# Remodelling a nanobody against a Lar family restriction alleviation protein

The surface that this nanobody covers is formed by several strands and their neighbouring loops, and it is rich in aromatic side chains. It belongs to a Lar family restriction alleviation protein from an unclassified Butyrivibrio. All structures and binding effects described here are computed, and none has been measured.

Target sequence: MNVTRIEDDRLKPCPFCGEKPWLAQSYAKYGFCSSLDELPEGAEARENRGTEEDPSILWEMKTYRVKCGTSKCFGNHSQYYYLSIDEALKYWNNRV

Starting nanobody: EVQLQASGGGFVQPGGSLRLSCAASGSTSSIYAIGWFRQAPGKEREFVSAIRWRGSPYSYYADSVKGRFTISRDNSKNTVYLQMNSLRAEDTATYYCAPLYNSKYLSGLVYWGQGTQVTVSS

Modelled complex:
Amino acid sequence: MNVTRIEDDRLKPCPFCGEKPWLAQSYAKYGFCSSLDELPEGAEARENRGTEEDPSILWEMKTYRVKCGTSKCFGNHSQYYYLSIDEALKYWNNRV
Amino acid sequence: EVQLQASGGGFVQPGGSLRLSCAASGSTSSIYAIGWFRQAPGKEREFVSAIRWRGSPYSYYADSVKGRFTISRDNSKNTVYLQMNSLRAEDTATYYCAPLYNSKYLSGLVYWGQGTQVTVSS
């Protein structure tokens, strides 16, 4: 599984089940660039899906979302991923 | 602001075929390509295929699907299709479609829908 669990005490308890939430780090933003010099900050290069003469290098970025401690909780219905921990915290805590 | 909705999954026997659809709505001005990704339980999400969204419809494939899968788009319906032929048990996964960006066009919020389940079993 390419999800990394991050504990962060700044997260308020889940408003639905009361359990301690956690941050899920994964890769949920993707793109292409034509050279490694054009790789966006924070992106990680993967395979060149173009040709050697006309490259299209697949890249991916770390993204974050808050997960409830209980897998079936309504608090796990978010469809959005954030590009920073601070954004994920802000949106989660403003919902409590 | 772009929203992509995947559909068309189902159950099929090995060797069978399915066609997935990815309908785009909202603003597509920032998208370089639309791609298909898949994730089986306990495995990492992996790239499957992509097609450029504007201009000439250049297509990309993971090696594991080349020759079996074909990606296409229908501009009049704002929809991308993934034709999956010669399906194998290892193609079993939840399939997602997602926007792929040029390096000059980044946003801080990413949306992923529920995906569509493809199950290949005898």

Numbering runs sequentially along each chain, without an antibody scheme. In the starting model, the binder's CDR3 and adjoining framework form backbone hydrogen bonds with two target segments, Ala28 to Phe32 and Gln79 to Leu83. Further binder side chains gather around target Tyr30 and Phe32. Each round is built on, and compared with, the best design so far, called the baseline.

## 1. Leu106Ile + Tyr111Phe

The CDR3 pair Leu106Ile + Tyr111Phe underperforms the starting design in silico. Binder Leu106 originally rests against target Pro40, Trp59 and Met61, while Tyr111 lies against target Gln79 and Tyr80 and hydrogen-bonds to the former. The variant cannot be placed reliably. Altered branching or the missing hydroxyl could be responsible, and neither substitution is kept.

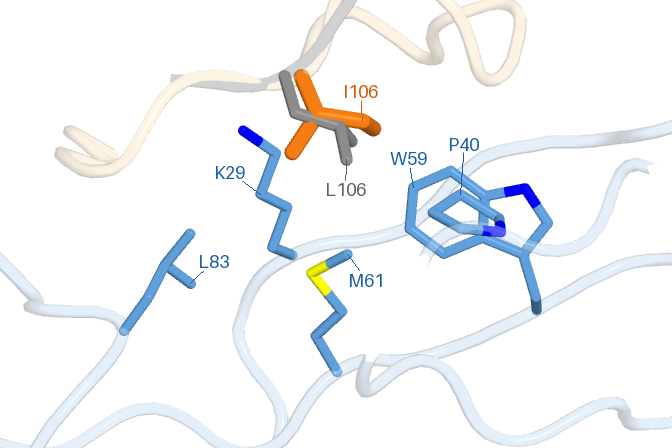
Leu106Ile, with the old side chain in gray, the new one in orange, and target residues including Pro40, Trp59 and Met61 in blue. Only one of the repeated predictions is pictured each time, with dashes for its possible hydrogen bonds; the discussion ignores those that don't recur across predictions.

## 2. Ser107Met

Ser107Met, in CDR3, brings a predicted loss and is dropped. The serine bonds to target Lys29 through its backbone, which methionine could do in principle. The longer side chain may disturb the loop, but there is no dependable model of the complex to confirm this.

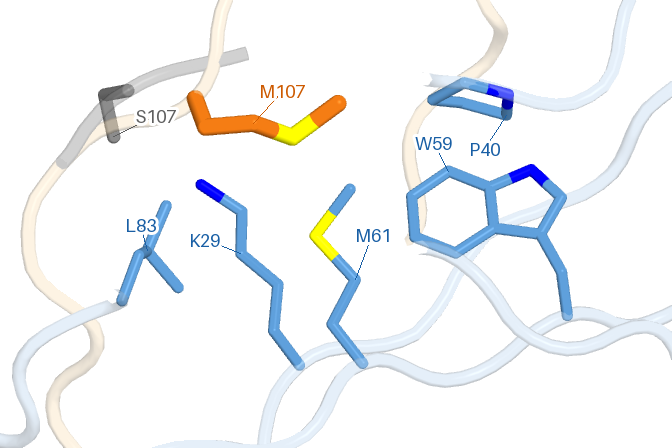
Ser107Met with target Lys29, Trp59 and Leu83.

## 3. Tyr32Trp + Tyr111Glu

Tyr32Trp + Tyr111Glu is expected to reduce affinity, so the baseline stands. Binder Tyr32, in CDR1, meets target Phe32, and tryptophan would need more room there. Glutamate at position 111 removes the ring that lies against target Gln79 and Tyr80. With the variant's binding mode uncertain, either change could explain the result.

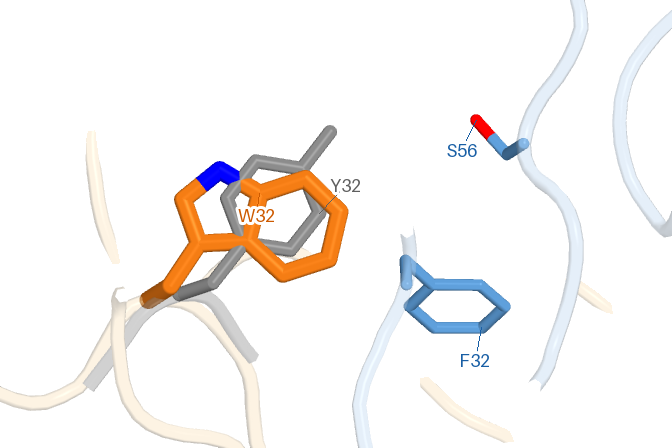
Tyr32Trp laid onto the baseline pose, with target Phe32 and Ser56.

## 4. Ser107Lys + Val110Arg

With Ser107Lys + Val110Arg in CDR3, the design underperforms in silico and is set aside. Binder Ser107 bonds through its backbone to target Lys29, and Val110 sits against that lysine and target Tyr81. Added positive charges might be repelled by Lys29, although no trustworthy pose emerges to show it.

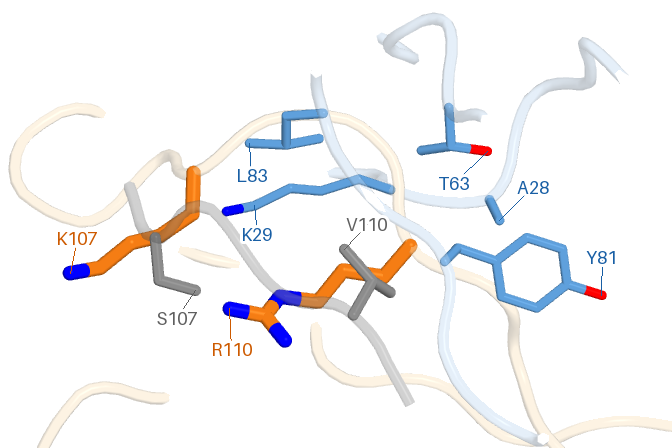
Ser107Lys + Val110Arg superimposed on the baseline pose, with target Lys29, Tyr81 and Leu83.

## 5. Leu100Met

Leu100Met yields a predicted gain and enters the baseline. Both side chains at this CDR3 position cover target Tyr30, Gly31 and Phe32, so flexible, unbranched methionine may simply fit the strand better. Elsewhere, binder Gln39 gains a hydrogen bond to the backbone of target Met1 and binder Val110 reaches target Ala28, while binder Gly108 loses its backbone bond with target Leu83.

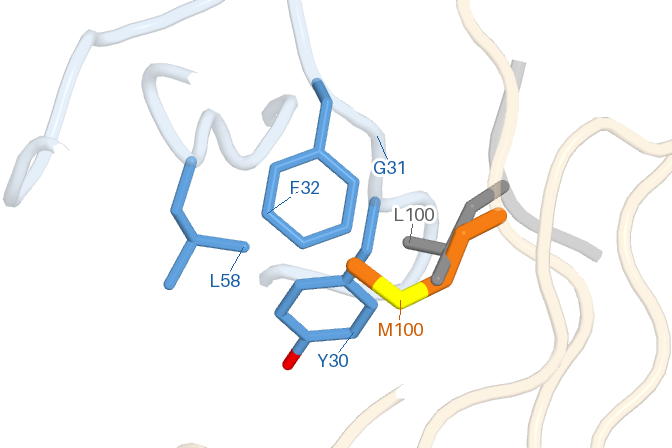
Leu100Met beside target Tyr30, Gly31 and Phe32.

## 6. Tyr101Leu + Tyr111Phe

A large predicted loss follows Tyr101Leu + Tyr111Phe, and the pair is discarded. Binder Tyr101, in CDR3, leans on target Lys29 and Trp59 while its backbone pairs with target Tyr30 and Phe32. The variant has no reliable placement. The ring may help to hold that pairing in register, but position 111 also loses its hydroxyl.

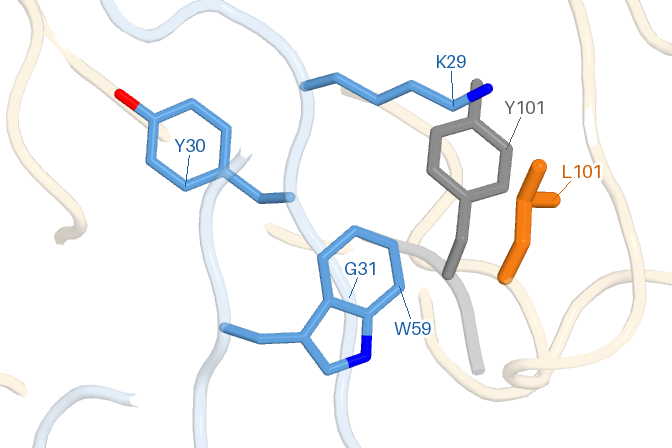
Tyr101Leu with target Lys29, Tyr30 and Trp59.

## 7. Tyr58Gln + Leu109Pro

Tyr58Gln + Leu109Pro outperforms the baseline in silico, and both substitutions are carried forward. In CDR2, Gln58 just grazes target Asp54, where tyrosine had no stable partner. In CDR3, Pro109 keeps leucine's contacts with target Tyr80 and Tyr82. Proline sits well against aromatic rings and may stiffen the loop, though its contribution is not isolated. Among other shifts, binder Gln3 gains a hydrogen bond to target Tyr80, and binder Ser107 loses its bond to target Lys29.

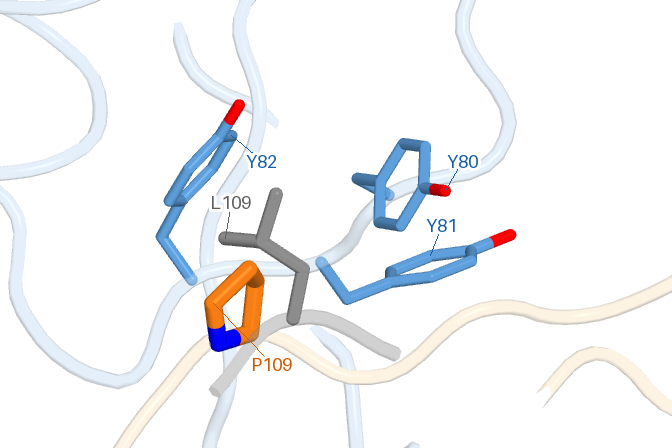
Leu109Pro beside target Tyr80, Tyr81 and Tyr82.

## 8. Tyr101Asn + Gly108Tyr

Tyr101Asn + Gly108Tyr is expected to reduce affinity sharply and is not retained. Asparagine lacks the ring that meets target Lys29 and Trp59. Further along CDR3, tyrosine adds bulk where glycine only skims target Lys29 and Leu83. The complex cannot be modelled with confidence, so lost packing and crowding both remain possible causes.

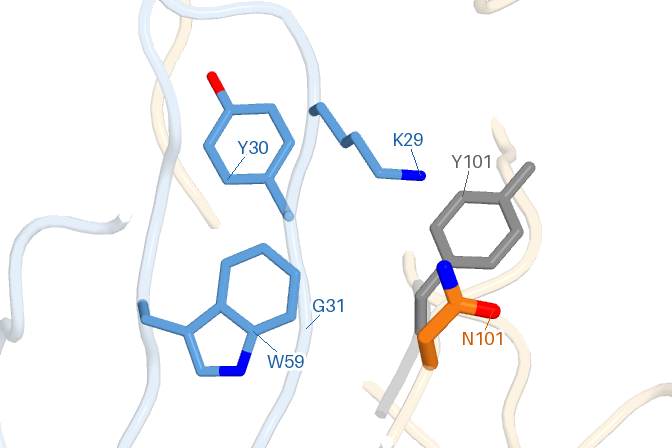
Tyr101Asn with target Lys29, Gly31 and Trp59.

## 9. Pro109Phe

On its own, Pro109Phe produces a predicted loss, and proline stays. Phenylalanine contacts the same target residues, Tyr80 and Tyr82, so the contacts do not explain the difference. Proline's compact shape or restricted backbone may be worth more here than a larger hydrophobic surface.

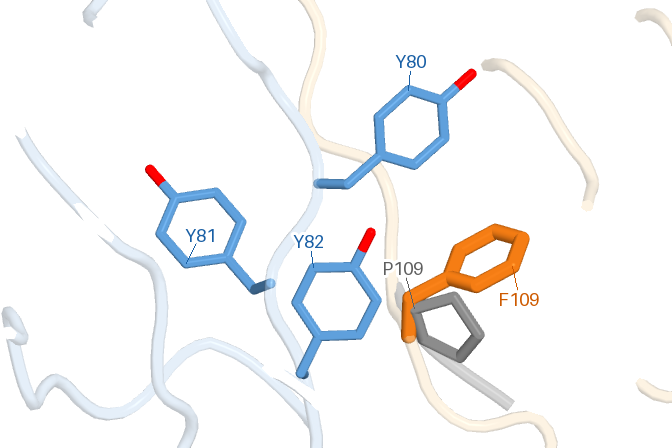
Pro109Phe alongside target Tyr80, Tyr81 and Tyr82.

## 10. Arg54Lys + Pro109Tyr

Arg54Lys + Pro109Tyr underperforms in silico, leaving the baseline unchanged. Neither residue at CDR2 position 54 holds a lasting contact, and Tyr109 still meets target Tyr80 and Tyr82. Binder Gly108 recovers its backbone bond with target Leu83, while binder Gln3 loses its bond to target Tyr80. Given round 9, removal of proline is the likelier cause.

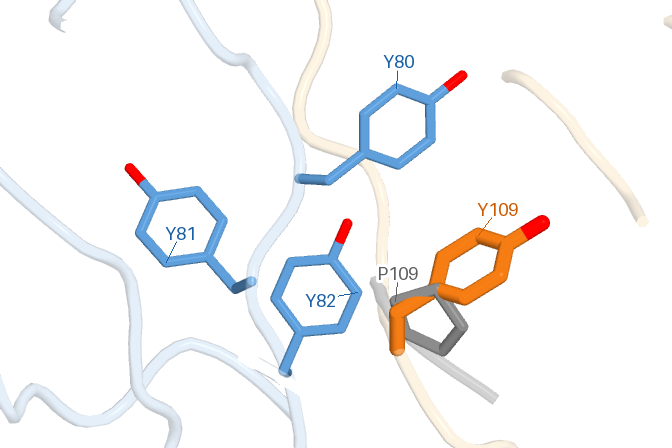
Pro109Tyr with target Tyr80, Tyr81 and Tyr82.

## 11. Tyr105Asp + Leu106Gly

Tyr105Asp + Leu106Gly leaves predicted affinity about the same and is not adopted. In CDR3, Asp105 brushes target Lys29, whereas tyrosine had no consistent contact. Gly106 gives up leucine's packing against target Trp59 and Met61, but its backbone bonds to Lys29. Binder Trp112 also loses a hydrogen bond to target Gln79. The new polar interactions may offset these losses, or the leucine may contribute little.

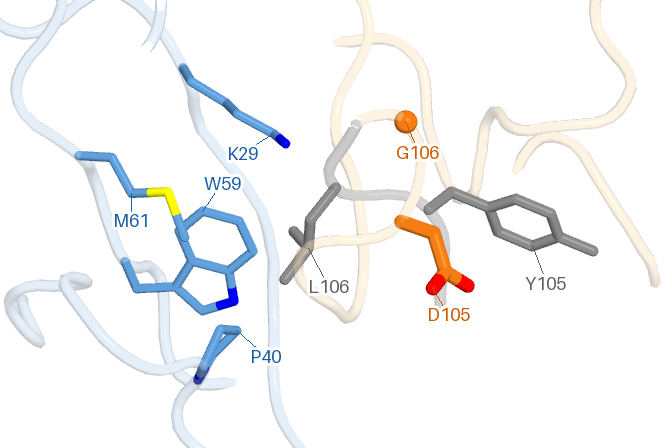
Tyr105Asp + Leu106Gly with target Lys29, Trp59 and Met61.

## 12. Met100Arg + Asn102Arg

For Met100Arg + Asn102Arg the predicted loss is large, and the baseline is kept. Binder Met100 covers target Tyr30, Gly31 and Phe32, and its CDR3 neighbour Asn102 lightly touches target Phe32 and Trp59. The variant finds no convincing pose. Burying long, charged side chains against this largely nonpolar patch is probably costly, though their separate effects are unknown.

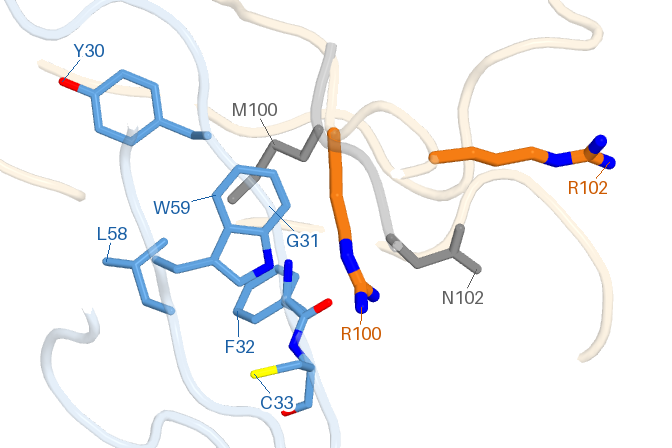
Met100Arg + Asn102Arg laid onto the baseline pose, with target Tyr30, Phe32 and Trp59.

## 13. Tyr101Ile + Tyr105Gln

Tyr101Ile + Tyr105Gln underperforms by a wide margin in silico and is rejected. Its contacts cannot be assigned reliably. Because binder Tyr105 has no steady partner and is replaced without net cost in round 11, suspicion falls on position 101. A hydrophobic side chain alone seems unable to replace the ring against target Lys29 and Trp59.

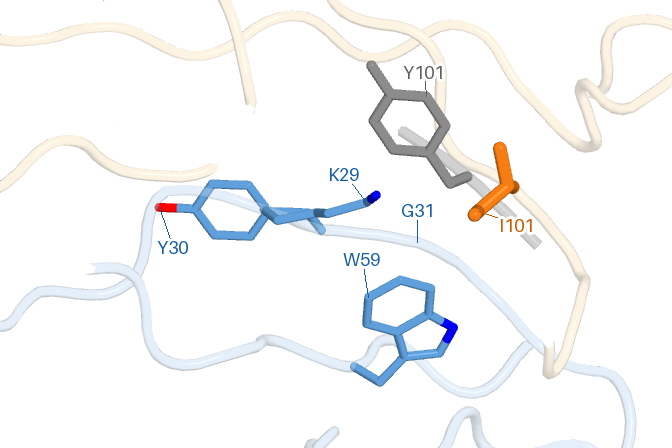
Tyr101Ile near target Lys29, Tyr30 and Trp59.

## 14. Gly108Glu

Gly108Glu is roughly neutral in silico, so glycine remains in the baseline. Glancing contacts with target Lys29 and Leu83 give way to a hydrogen bond from the glutamate's backbone to Lys29, while binder Ala33 loses contact with target Phe32. A negative charge appears tolerated near the lysine, but the model shows no salt bridge.

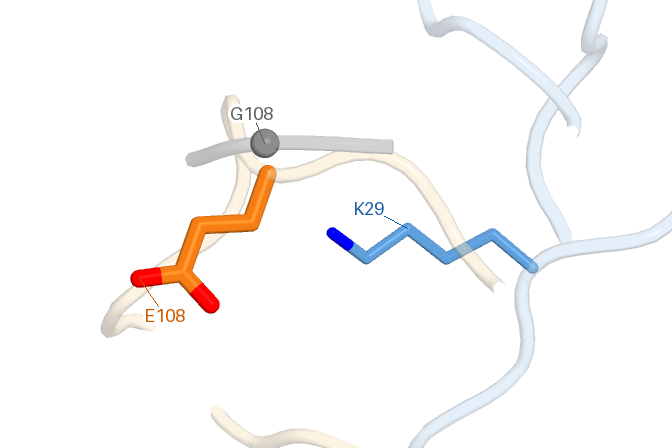
Gly108Glu beside target Lys29.

## 15. Tyr32Thr + Ala50Ser

Tyr32Thr + Ala50Ser is expected to reduce affinity and is left behind. In CDR1, Thr32 still touches target Phe32, but CDR2 position 50 exchanges its contact with that ring for a hydrogen bond to target Arg49. Binder Phe47 and Tyr60 also leave Phe32, and Tyr60 loses its bond to target Ser56. The added polar contact apparently fails to compensate for a loosened hydrophobic cluster.

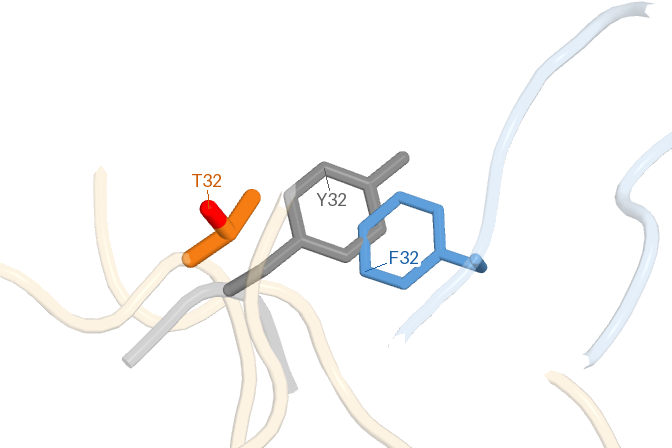
Binder substitution Tyr32Thr next to target Phe32.

## 16. Ser29Phe + Pro109Tyr

The combination Ser29Phe + Pro109Tyr gives a predicted loss and is not kept. Binder position 29, in CDR1, makes no persistent contact before or after. Tyr109 retains target Tyr80 and Tyr82 as partners, and binder Gly108 again bonds to target Leu83. Binder Gln3 keeps its hydrogen bond this time, which further implicates the missing proline.

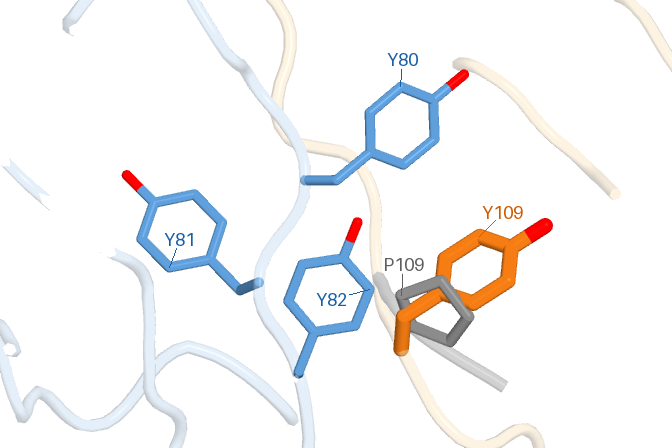
Pro109Tyr near target Tyr80, Tyr81 and Tyr82.

## 17. Tyr111Thr

Tyr111Thr underperforms in silico, and tyrosine is retained. Threonine still reaches target Tyr80 but neither packs against nor bonds to target Gln79. Binder Trp112 also loses its hydrogen bonding to Gln79, as does binder Gln3 to Tyr80. The tyrosine therefore seems to support the surrounding network as well as making its own contacts.

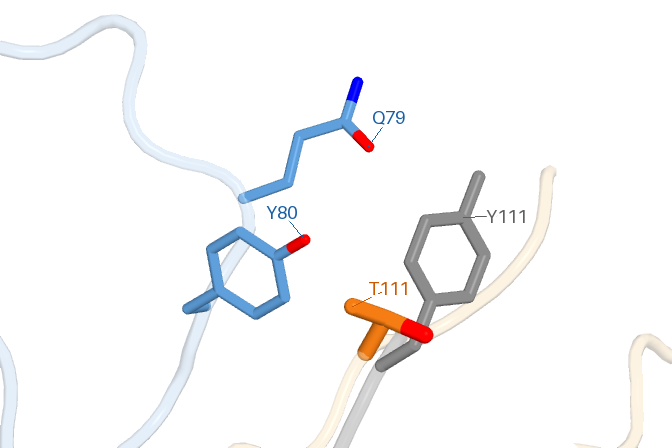
Tyr111Thr with target Gln79 and Tyr80.

## 18. Asn102Gly + Gly108Glu

Asn102Gly + Gly108Glu is expected to enhance affinity and becomes the baseline. Like asparagine, Gly102 only grazes target Phe32 and Trp59, and it now skims target Pro40 too. The backbones of binder Glu108 and Tyr105 bond to target Lys29, while binder Ala33 and Pro109 lose their packing with target Phe32 and Tyr80, respectively. Since Gly108Glu alone is about neutral, the gain points to Gly102, possibly in concert with Glu108. Glycine may let the loop settle around the lysine.

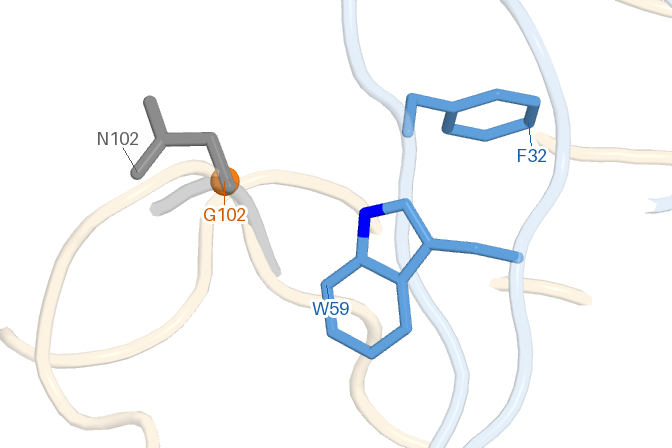
Asn102Gly with target Phe32 and Trp59.

## 19. Gly102Met + Ser107Trp

Gly102Met + Ser107Trp incurs a large predicted loss and is discarded. Met102 makes fuller contact with target Phe32, while Trp107, like serine, scarcely reaches target Lys29 and Leu83. Binder Tyr101 parts from target Trp59, binder Tyr60 parts from target Gly50, and binder Arg45 loses its bond to the backbone of target Tyr27. Bulk at either site may displace neighbouring contacts.

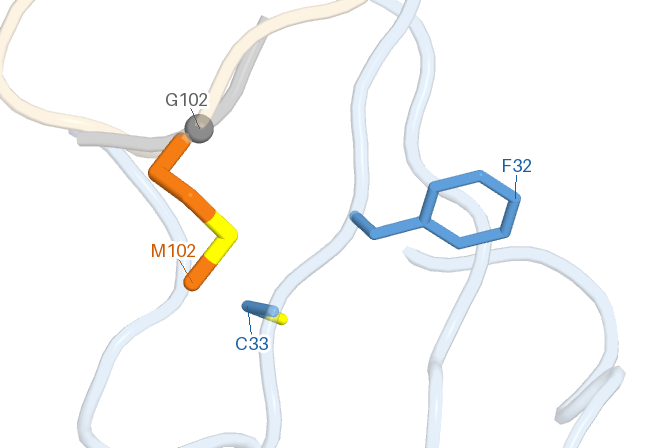
Gly102Met beside target Phe32 and Cys33.

## The resulting design and what the target favors

The best design is that of round 18, carrying Tyr58Gln + Leu100Met + Asn102Gly + Gly108Glu + Leu109Pro. It far outperforms the starting nanobody in silico, and its interface is modelled with confidence.

Final nanobody: EVQLQASGGGFVQPGGSLRLSCAASGSTSSIYAIGWFRQAPGKEREFVSAIRWRGSPQSYYADSVKGRFTISRDNSKNTVYLQMNSLRAEDTATYYCAPMYGSKYLSEPVYWGQGTQVTVSS

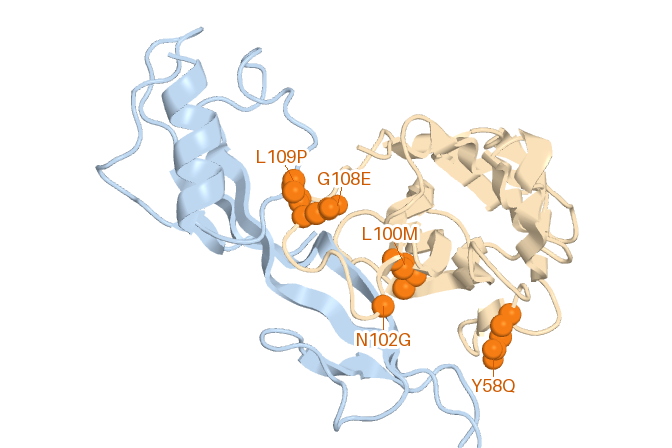
The final complex, with the target in pale blue, the binder in pale orange and side chains that differ from the start as orange spheres.

The predictions favor a binder that surrounds target Tyr30 and Phe32 with nonpolar surface. Binder Phe37 meets the former, Tyr32, Phe47, Ala50 and Tyr60 meet the latter, and methionine at position 100 spans both. Binder Tyr101, Val110 and Trp112 combine side-chain packing with backbone pairing. Tyrosine is preferred at position 111, against target Gln79 and Tyr80, and apparently at 101, where every replacement, always tested with a second substitution, accompanies a large predicted loss.

Elsewhere in CDR3, loop shape appears to matter more than bulk. The predictions favor glycine at 102, proline at 109 and a backbone able to accept hydrogen bonds from target Lys29, near which acidic residues are tolerated. They disfavor aromatic residues at 109 and large ones at 107. On the less direct evidence of paired substitutions, they also argue against positive charge at 100, 102 or 110, and against small polar replacements in the cluster around target Phe32.